Nanobody substitutions at the surface of a DUF1272 domain-containing protein

The target is a DUF1272 domain-containing protein, and the sequence used here may represent just one domain of it.

Target sequence: MLELRPNCECCDCDLPPDASHARICSFECTFCAACSEQKLGGLCPNCGGELLARPRRPASKLTDNPASTVRVNTPEGC

The binder is a nanobody (VHH) of 121 residues.

Starting binder sequence: EVQLVESGGGLVQPGGSLRLSCAASGRTDSIFRTGWFRQAPGKGRELVASIILLNDHTYYPDSVEGRFTISRDNAKRMVYLQMNSLRAEDTAVYYCAAKDASDYRPGFDYWGQGTQVTVSS

The predicted pose of the binder on its target:
Amino acid sequence: MLELRPNCECCDCDLPPDASHARICSFECTFCAACSEQKLGGLCPNCGGELLARPRRPASKLTDNPASTVRVNTPEGC
Amino acid sequence: EVQLVESGGGLVQPGGSLRLSCAASGRTDSIFRTGWFRQAPGKGRELVASIILLNDHTYYPDSVEGRFTISRDNAKRMVYLQMNSLRAEDTAVYYCAAKDASDYRPGFDYWGQGTQVTVSS
Repeated sequence: MLELRPNCECCDCDLPPDASHARICSFECTFCAACSEQKLGGLCPNCGGELLARPRRPASKLTDNPASTVRVNTPEGC
Repeated sequence: EVQLVESGGGLVQPGGSLRLSCAASGRTDSIFRTGWFRQAPGKGRELVASIILLNDHTYYPDSVEGRFTISRDNAKRMVYLQMNSLRAEDTAVYYCAAKDASDYRPGFDYWGQGTQVTVSS
């Protein structure tokens, strides 16, 4: 199941499950659009793959399929 | 395995310039991103420049923007940091770091031993 991580790994800003500005790579590393454009050039700093808009989980599905609460913040990796 | 060796550090007066070099050896074919970090005594390590080798995208924090320039020479397996208009607060150990595409965990995978830069009159 796609993991909806709660924050940008670079700047630690919140990325709730309905955020329109969350970006992910194929390994689900998660960044905000600002960091993706400014720091990362549209590429995941961990795998080198593309960063694309994260699909939003429909609200009716979140109760039984909740977003992740595990924060990852690695400013030295950005 | 990749080894990184920094050179070019030293003592310089305020307003001066230094060029740091990072020589990479070993299995460098899968390195896709390099960066320069610095660490002053008693402080955390901070990124001062990065370059994505796939497309030459560069990033600099505000503290060094306009003064520092990262560049590379693929033929020599070298990454450089040109540091201009140096200030006392730039005094630190400078580290070269590299990210390997084969390891997708957060953070850089390889680090050099560091080179000291001291800006003092």

The site includes the target's helical residues E37 to L40, the following loop from G41 to G48, nearby F27, and the C-terminal stretch from T74 to C78. Residues are numbered sequentially along each chain, not by an antibody scheme. All structures and binding outcomes here come from computation, and none has been measured. Each mutant is made from, and compared with, the baseline: the best design up to that point.

1. Is the binder with R105K predicted to be weaker or stronger? Neither. R105, in CDR3, only grazes target N46, and lysine does the same. The swap preserves the positive charge at a position with little hold on the target, so the baseline stays as it is.

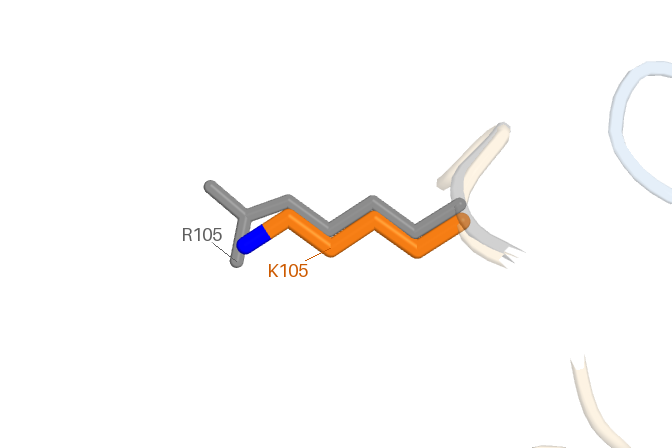
R105K is shown with no target residue near enough to draw; in the close-ups, the old side chain is gray, the new one orange and target residues blue. These views use one predicted model apiece and draw its polar contacts as dashes; the text goes by what most predictions agree on, which may be fewer bonds.

2. Does G107M weaken or strengthen predicted binding? It weakens it. G107, in CDR3, lies lightly against target N46, T74 and G77. The methionine mutant cannot be placed on the target reliably, so its contacts are unknown. A long side chain may not fit where glycine has none, and G107 is retained.

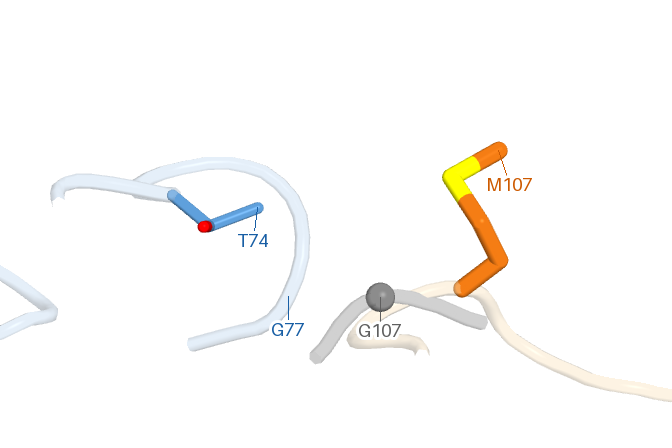
G107M is shown with target T74 and G77.

3. State whether R33Y is favourable or unfavourable for predicted binding. Neither; it looks neutral. R33, in CDR1, rests against target P45 and C78 and hydrogen-bonds to the backbone of G77 and C78. Tyrosine keeps only the P45 contact. Elsewhere, binder R45 loses its salt bridge to target E76 and binder F108 leaves E76 and G77, while binder W111 gains contact with E76. The large ring and the rearrangement may offset the losses, but the baseline keeps arginine.

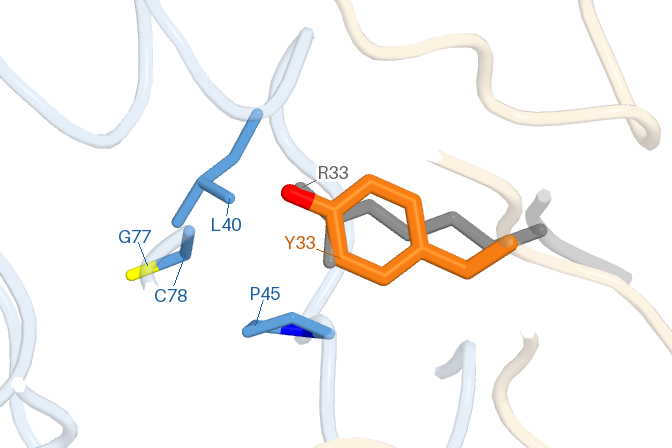
R33Y is shown with target L40, P45, G77 and C78.

4. What is the predicted binding consequence of Y104I? Improvement. Tyrosine and isoleucine at this CDR3 position both sit against target F27 and C47, so the contacts alone do not explain the gain. A compact, branched hydrocarbon may fit this nonpolar patch better than a ring bearing a hydroxyl. Y104I enters the baseline.

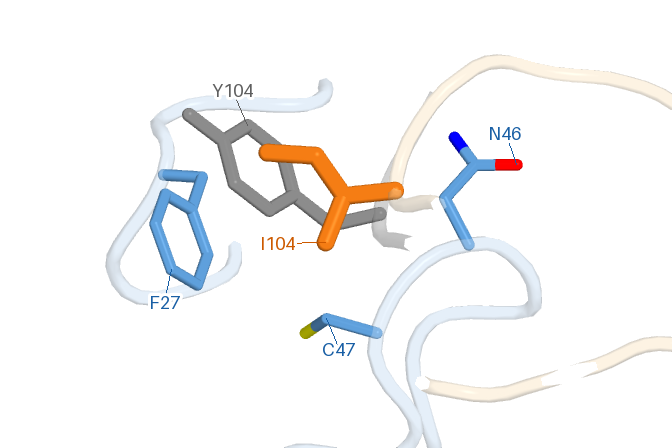
Y104I is shown with target F27, N46 and C47.

5. Is the binder with R33N+K99S expected to be weaker or stronger? Much weaker. In the baseline, R33 touches target P45 and bonds to the backbone of G77 and C78, while K99, in CDR3, leans on target N46. The mutant has no dependable modelled placement. Both substitutions shorten a long side chain and remove a positive charge, but their effects cannot be separated here. Neither is kept.

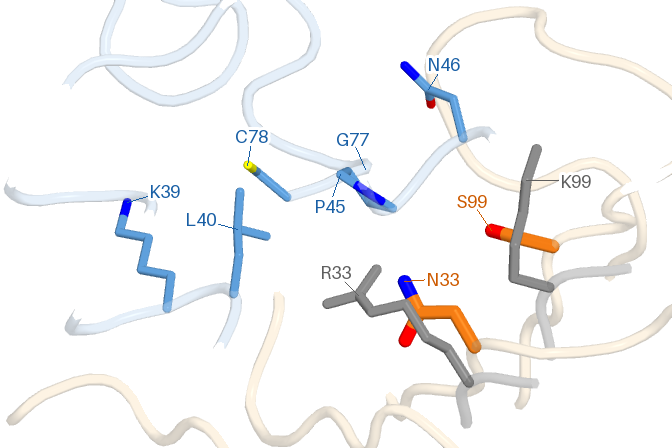
R33N+K99S is shown with target K39, L40, P45, N46, G77 and C78.

6. Does L54Y+T58N+I104G weaken or strengthen modelled binding? It weakens it. In CDR2, L54 brushes target L43 and G48, and T58 makes no consistent contact; in CDR3, I104 covers target F27 and C47. The mutant's position on the target is too uncertain to read. Stripping away the side chain at 104 is a plausible cause, although either CDR2 substitution could contribute. All three are set aside.

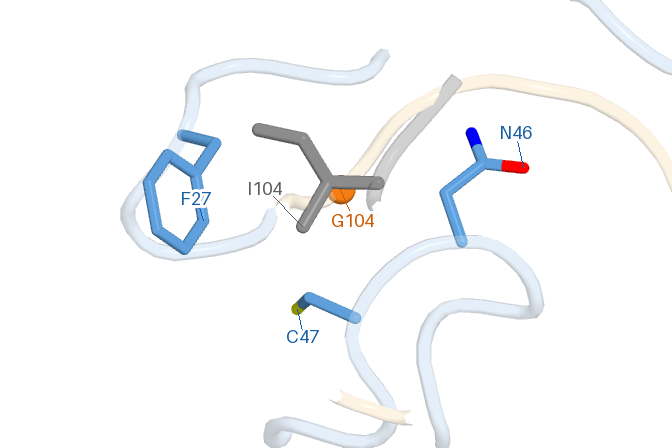
I104G is shown with target F27, N46 and C47.

7. Is G107T favourable or unfavourable for predicted binding? Unfavourable. Threonine makes the same faint contacts as glycine with target N46, T74 and G77, and binder H57 gains contact with target L40, so no lost contact accounts for the decline. Since methionine also fares worse, this position probably needs glycine's small size or backbone freedom. The baseline is unchanged.

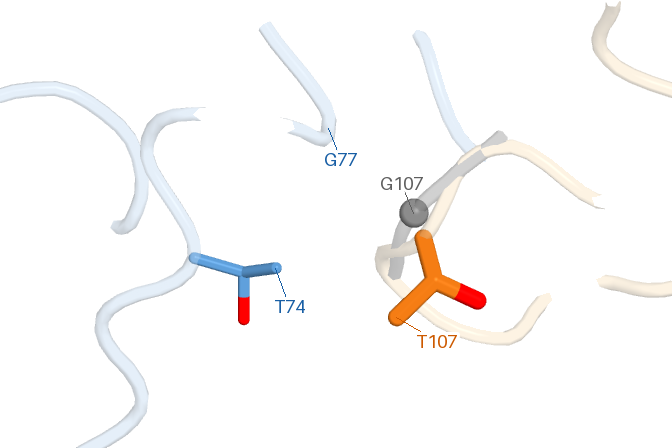
G107T is shown with target T74 and G77.

8. Describe the predicted binding consequence of R105I. None. Isoleucine skims target N46 just as arginine does, and binder F32 loses its contact with N46 at no evident cost. The positive charge at 105 appears dispensable, though the baseline retains it.

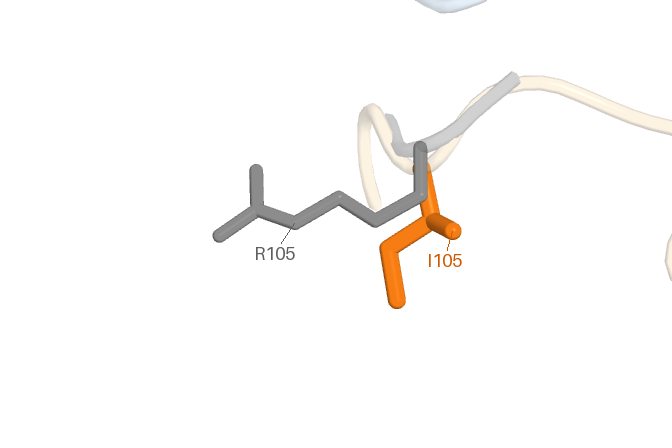
R105I is shown with no target residue within drawing range.

9. Is the binder with H57F modelled as weaker or stronger? Stronger. H57, in CDR2, lies against target G41 and hydrogen-bonds to its backbone. Phenylalanine cannot form that bond, but its ring spreads over target Q38, L40 and G41. Broader nonpolar contact at the end of the helix seems to outweigh the lost bond, and H57F joins the baseline.

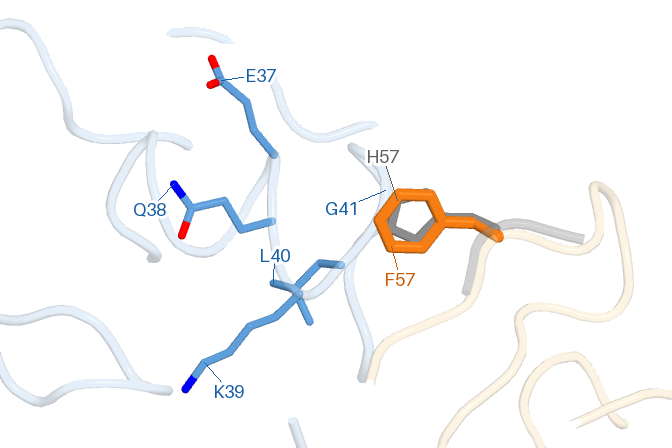
H57F is shown with target E37, Q38, K39, L40 and G41.

10. Does S50N weaken or strengthen predicted binding? Neither; it holds steady. S50, in CDR2, has no lasting contact with the target, and the longer asparagine only just reaches target K39. Such a glancing touch apparently adds little, and serine stays.

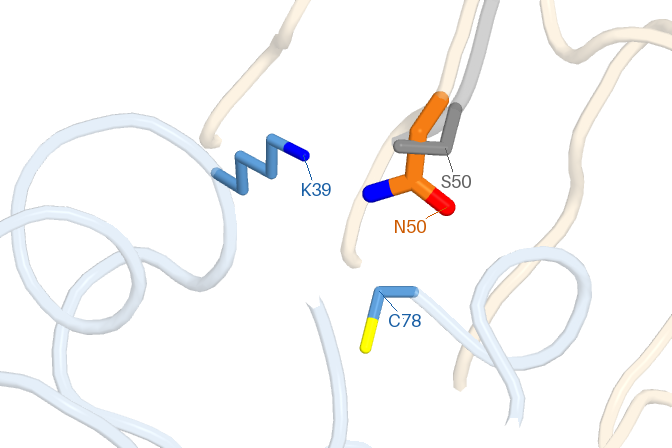
S50N is shown with target K39 and C78.

11. State whether R105S is favourable or unfavourable for expected binding. Neither; it looks neutral. Serine keeps the same marginal contact with target N46. Charged, hydrophobic and small polar side chains all perform similarly here, suggesting that position 105 contributes little to the interface. The baseline does not change.

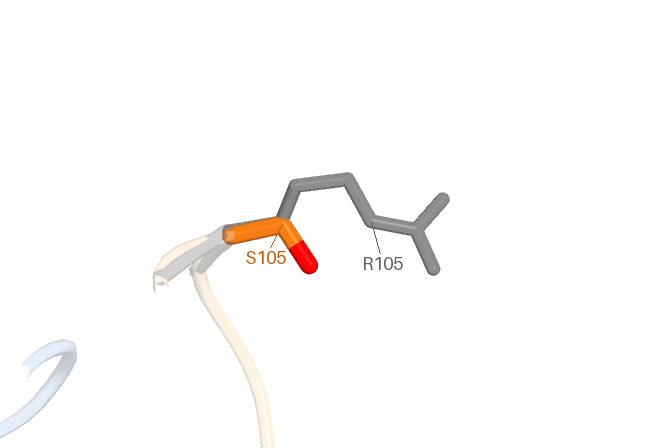
R105S is shown with no target residue close enough to appear.

12. What does P106N mean for predicted binding? Decline. P106, in CDR3, rests on target N46 and T74. Asparagine keeps T74 and adds a hydrogen bond to target E9, but gives up N46, as does binder F32. Proline's rigid ring may hold the loop in a useful shape, a benefit that the new bond does not appear to replace. P106 remains.

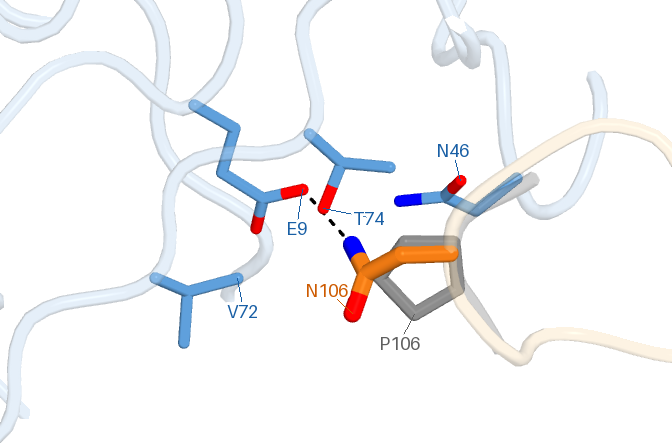
P106N is shown with target E9, N46, V72 and T74.

13. Is the binder with Y59W+R105S predicted to be weaker or stronger? Stronger. In CDR2, tryptophan takes over tyrosine's contact with target K39, while position 105 still only grazes N46. Binder F32 loses contact with target N46, and binder R33 with target P45. Because R105S alone is neutral on this same baseline, Y59W is the likely source of the gain, perhaps because its larger ring covers more of the lysine's hydrocarbon chain. Both substitutions are carried forward.

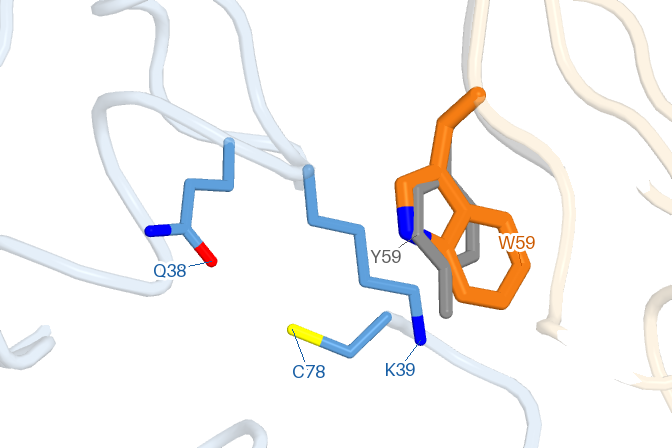
Y59W is shown with target Q38, K39 and C78.

14. Does R33T weaken or strengthen computed binding? It weakens it greatly. Arginine contacts target C78 and bonds to the backbone of G77 and C78, whereas threonine has no stable contact. Binder R45 also loses target E76, salt bridge included, and binder K99 trades its contact with N46 for hydrogen bonds to the backbone of target P45 and G77. Tyrosine is tolerated at 33 despite losing the backbone bonds and the salt bridge too, so bulk and reach may matter more than charge. That would also fit R33N+K99S. Arginine is kept.

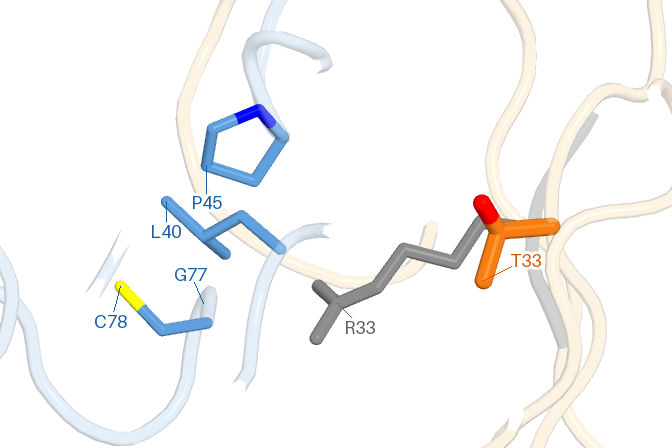
R33T is shown with target L40, P45, G77 and C78.

15. Is I52F+F57H+D103Y favourable or unfavourable for predicted binding? Favourable. In CDR2, I52 contacts target L43, whereas phenylalanine extends across L40, L43, C44 and P45. The restored H57 gives up phenylalanine's packing with target Q38 and K39, keeps L40 and G41, and hydrogen-bonds to the backbone of Q38 and G41. In CDR3, position 103 hardly reaches target N46 before or after. Binder F32 regains target N46, binder L54 settles against L43, and binder N55 bonds to the backbone of G41. Wider hydrophobic coverage with added backbone bonds could explain the gain, but no single substitution can be credited. All three enter the baseline.

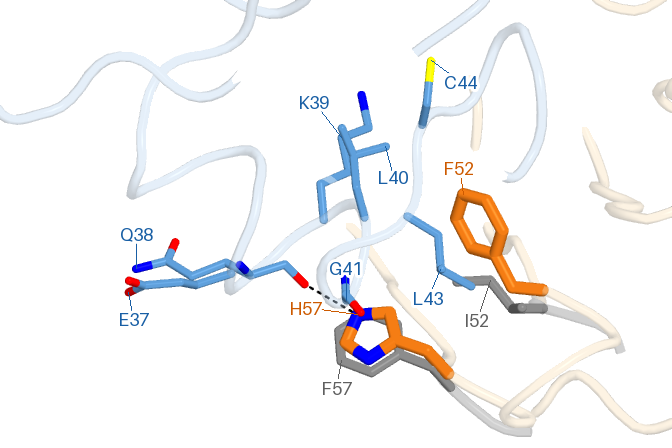
F57H+I52F is shown with target E37, Q38, K39, L40, G41, L43 and C44.

16. Describe the predicted binding consequence of L54V. None. The shorter valine loosens leucine's contact with target L43, and binder N55 loses its bond to the G41 backbone. Neither interaction seems essential in this setting, and the baseline keeps leucine.

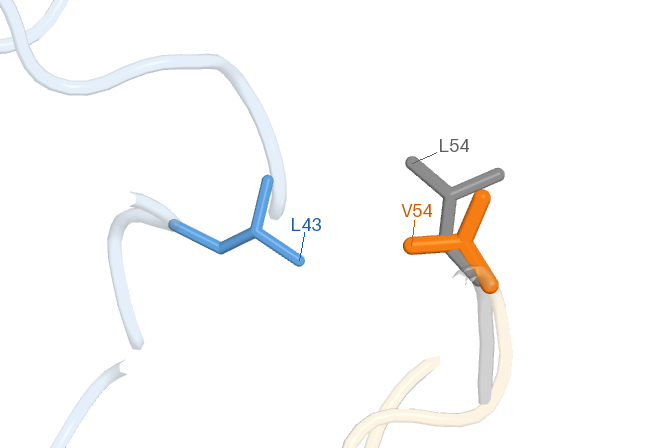
L54V is shown with target L43.

The best design overall is mutant 15, which differs from the start by I52F+Y59W+D103Y+Y104I+R105S. Its predicted binding is far better than that of the starting binder, and its modelled interface carries moderate confidence.

Final binder sequence: EVQLVESGGGLVQPGGSLRLSCAASGRTDSIFRTGWFRQAPGKGRELVASIFLLNDHTWYPDSVEGRFTISRDNAKRMVYLQMNSLRAEDTAVYYCAAKDASYISPGFDYWGQGTQVTVSS

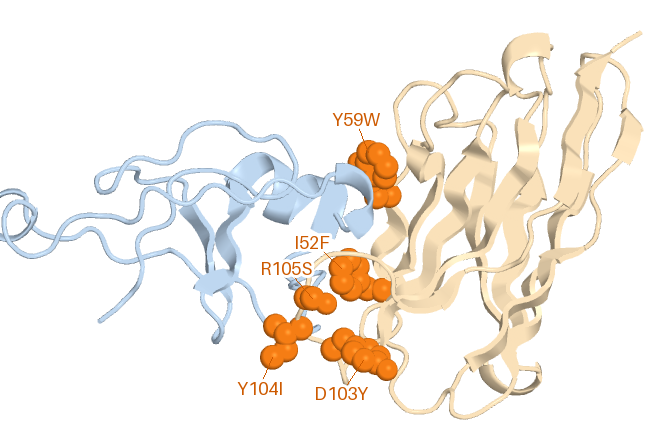
The whole final complex is shown with the target pale blue, the binder pale orange and the side chains that differ from the start as orange spheres.

The predictions favour a binder that covers the target's nonpolar surfaces and bonds to its exposed backbone. Aromatic side chains at binder positions 32 and 52 cover target L40 and the L43 to G48 loop, a large ring at 59 suits target K39, and a compact hydrophobic residue at 104 suits target F27. At 57, phenylalanine improves on histidine as a single substitution, yet histidine serves in the best combination, bonding to the backbone of target Q38 and G41.

At the target's C-terminal end, the predictions favour a large side chain at binder position 33, with arginine reaching the backbone of G77 and C78. Framework F37 and R45 meet target E76, and binder K99 meets N46, though none of these is tested alone. CDR3 does best with proline at 106 and glycine at 107, while 105 is permissive and modest changes at 50 and 54 are tolerated. The changes to avoid are a short side chain at 33, added bulk at 107, trading P106 for a polar contact and, less certainly, removing the side chain at 104.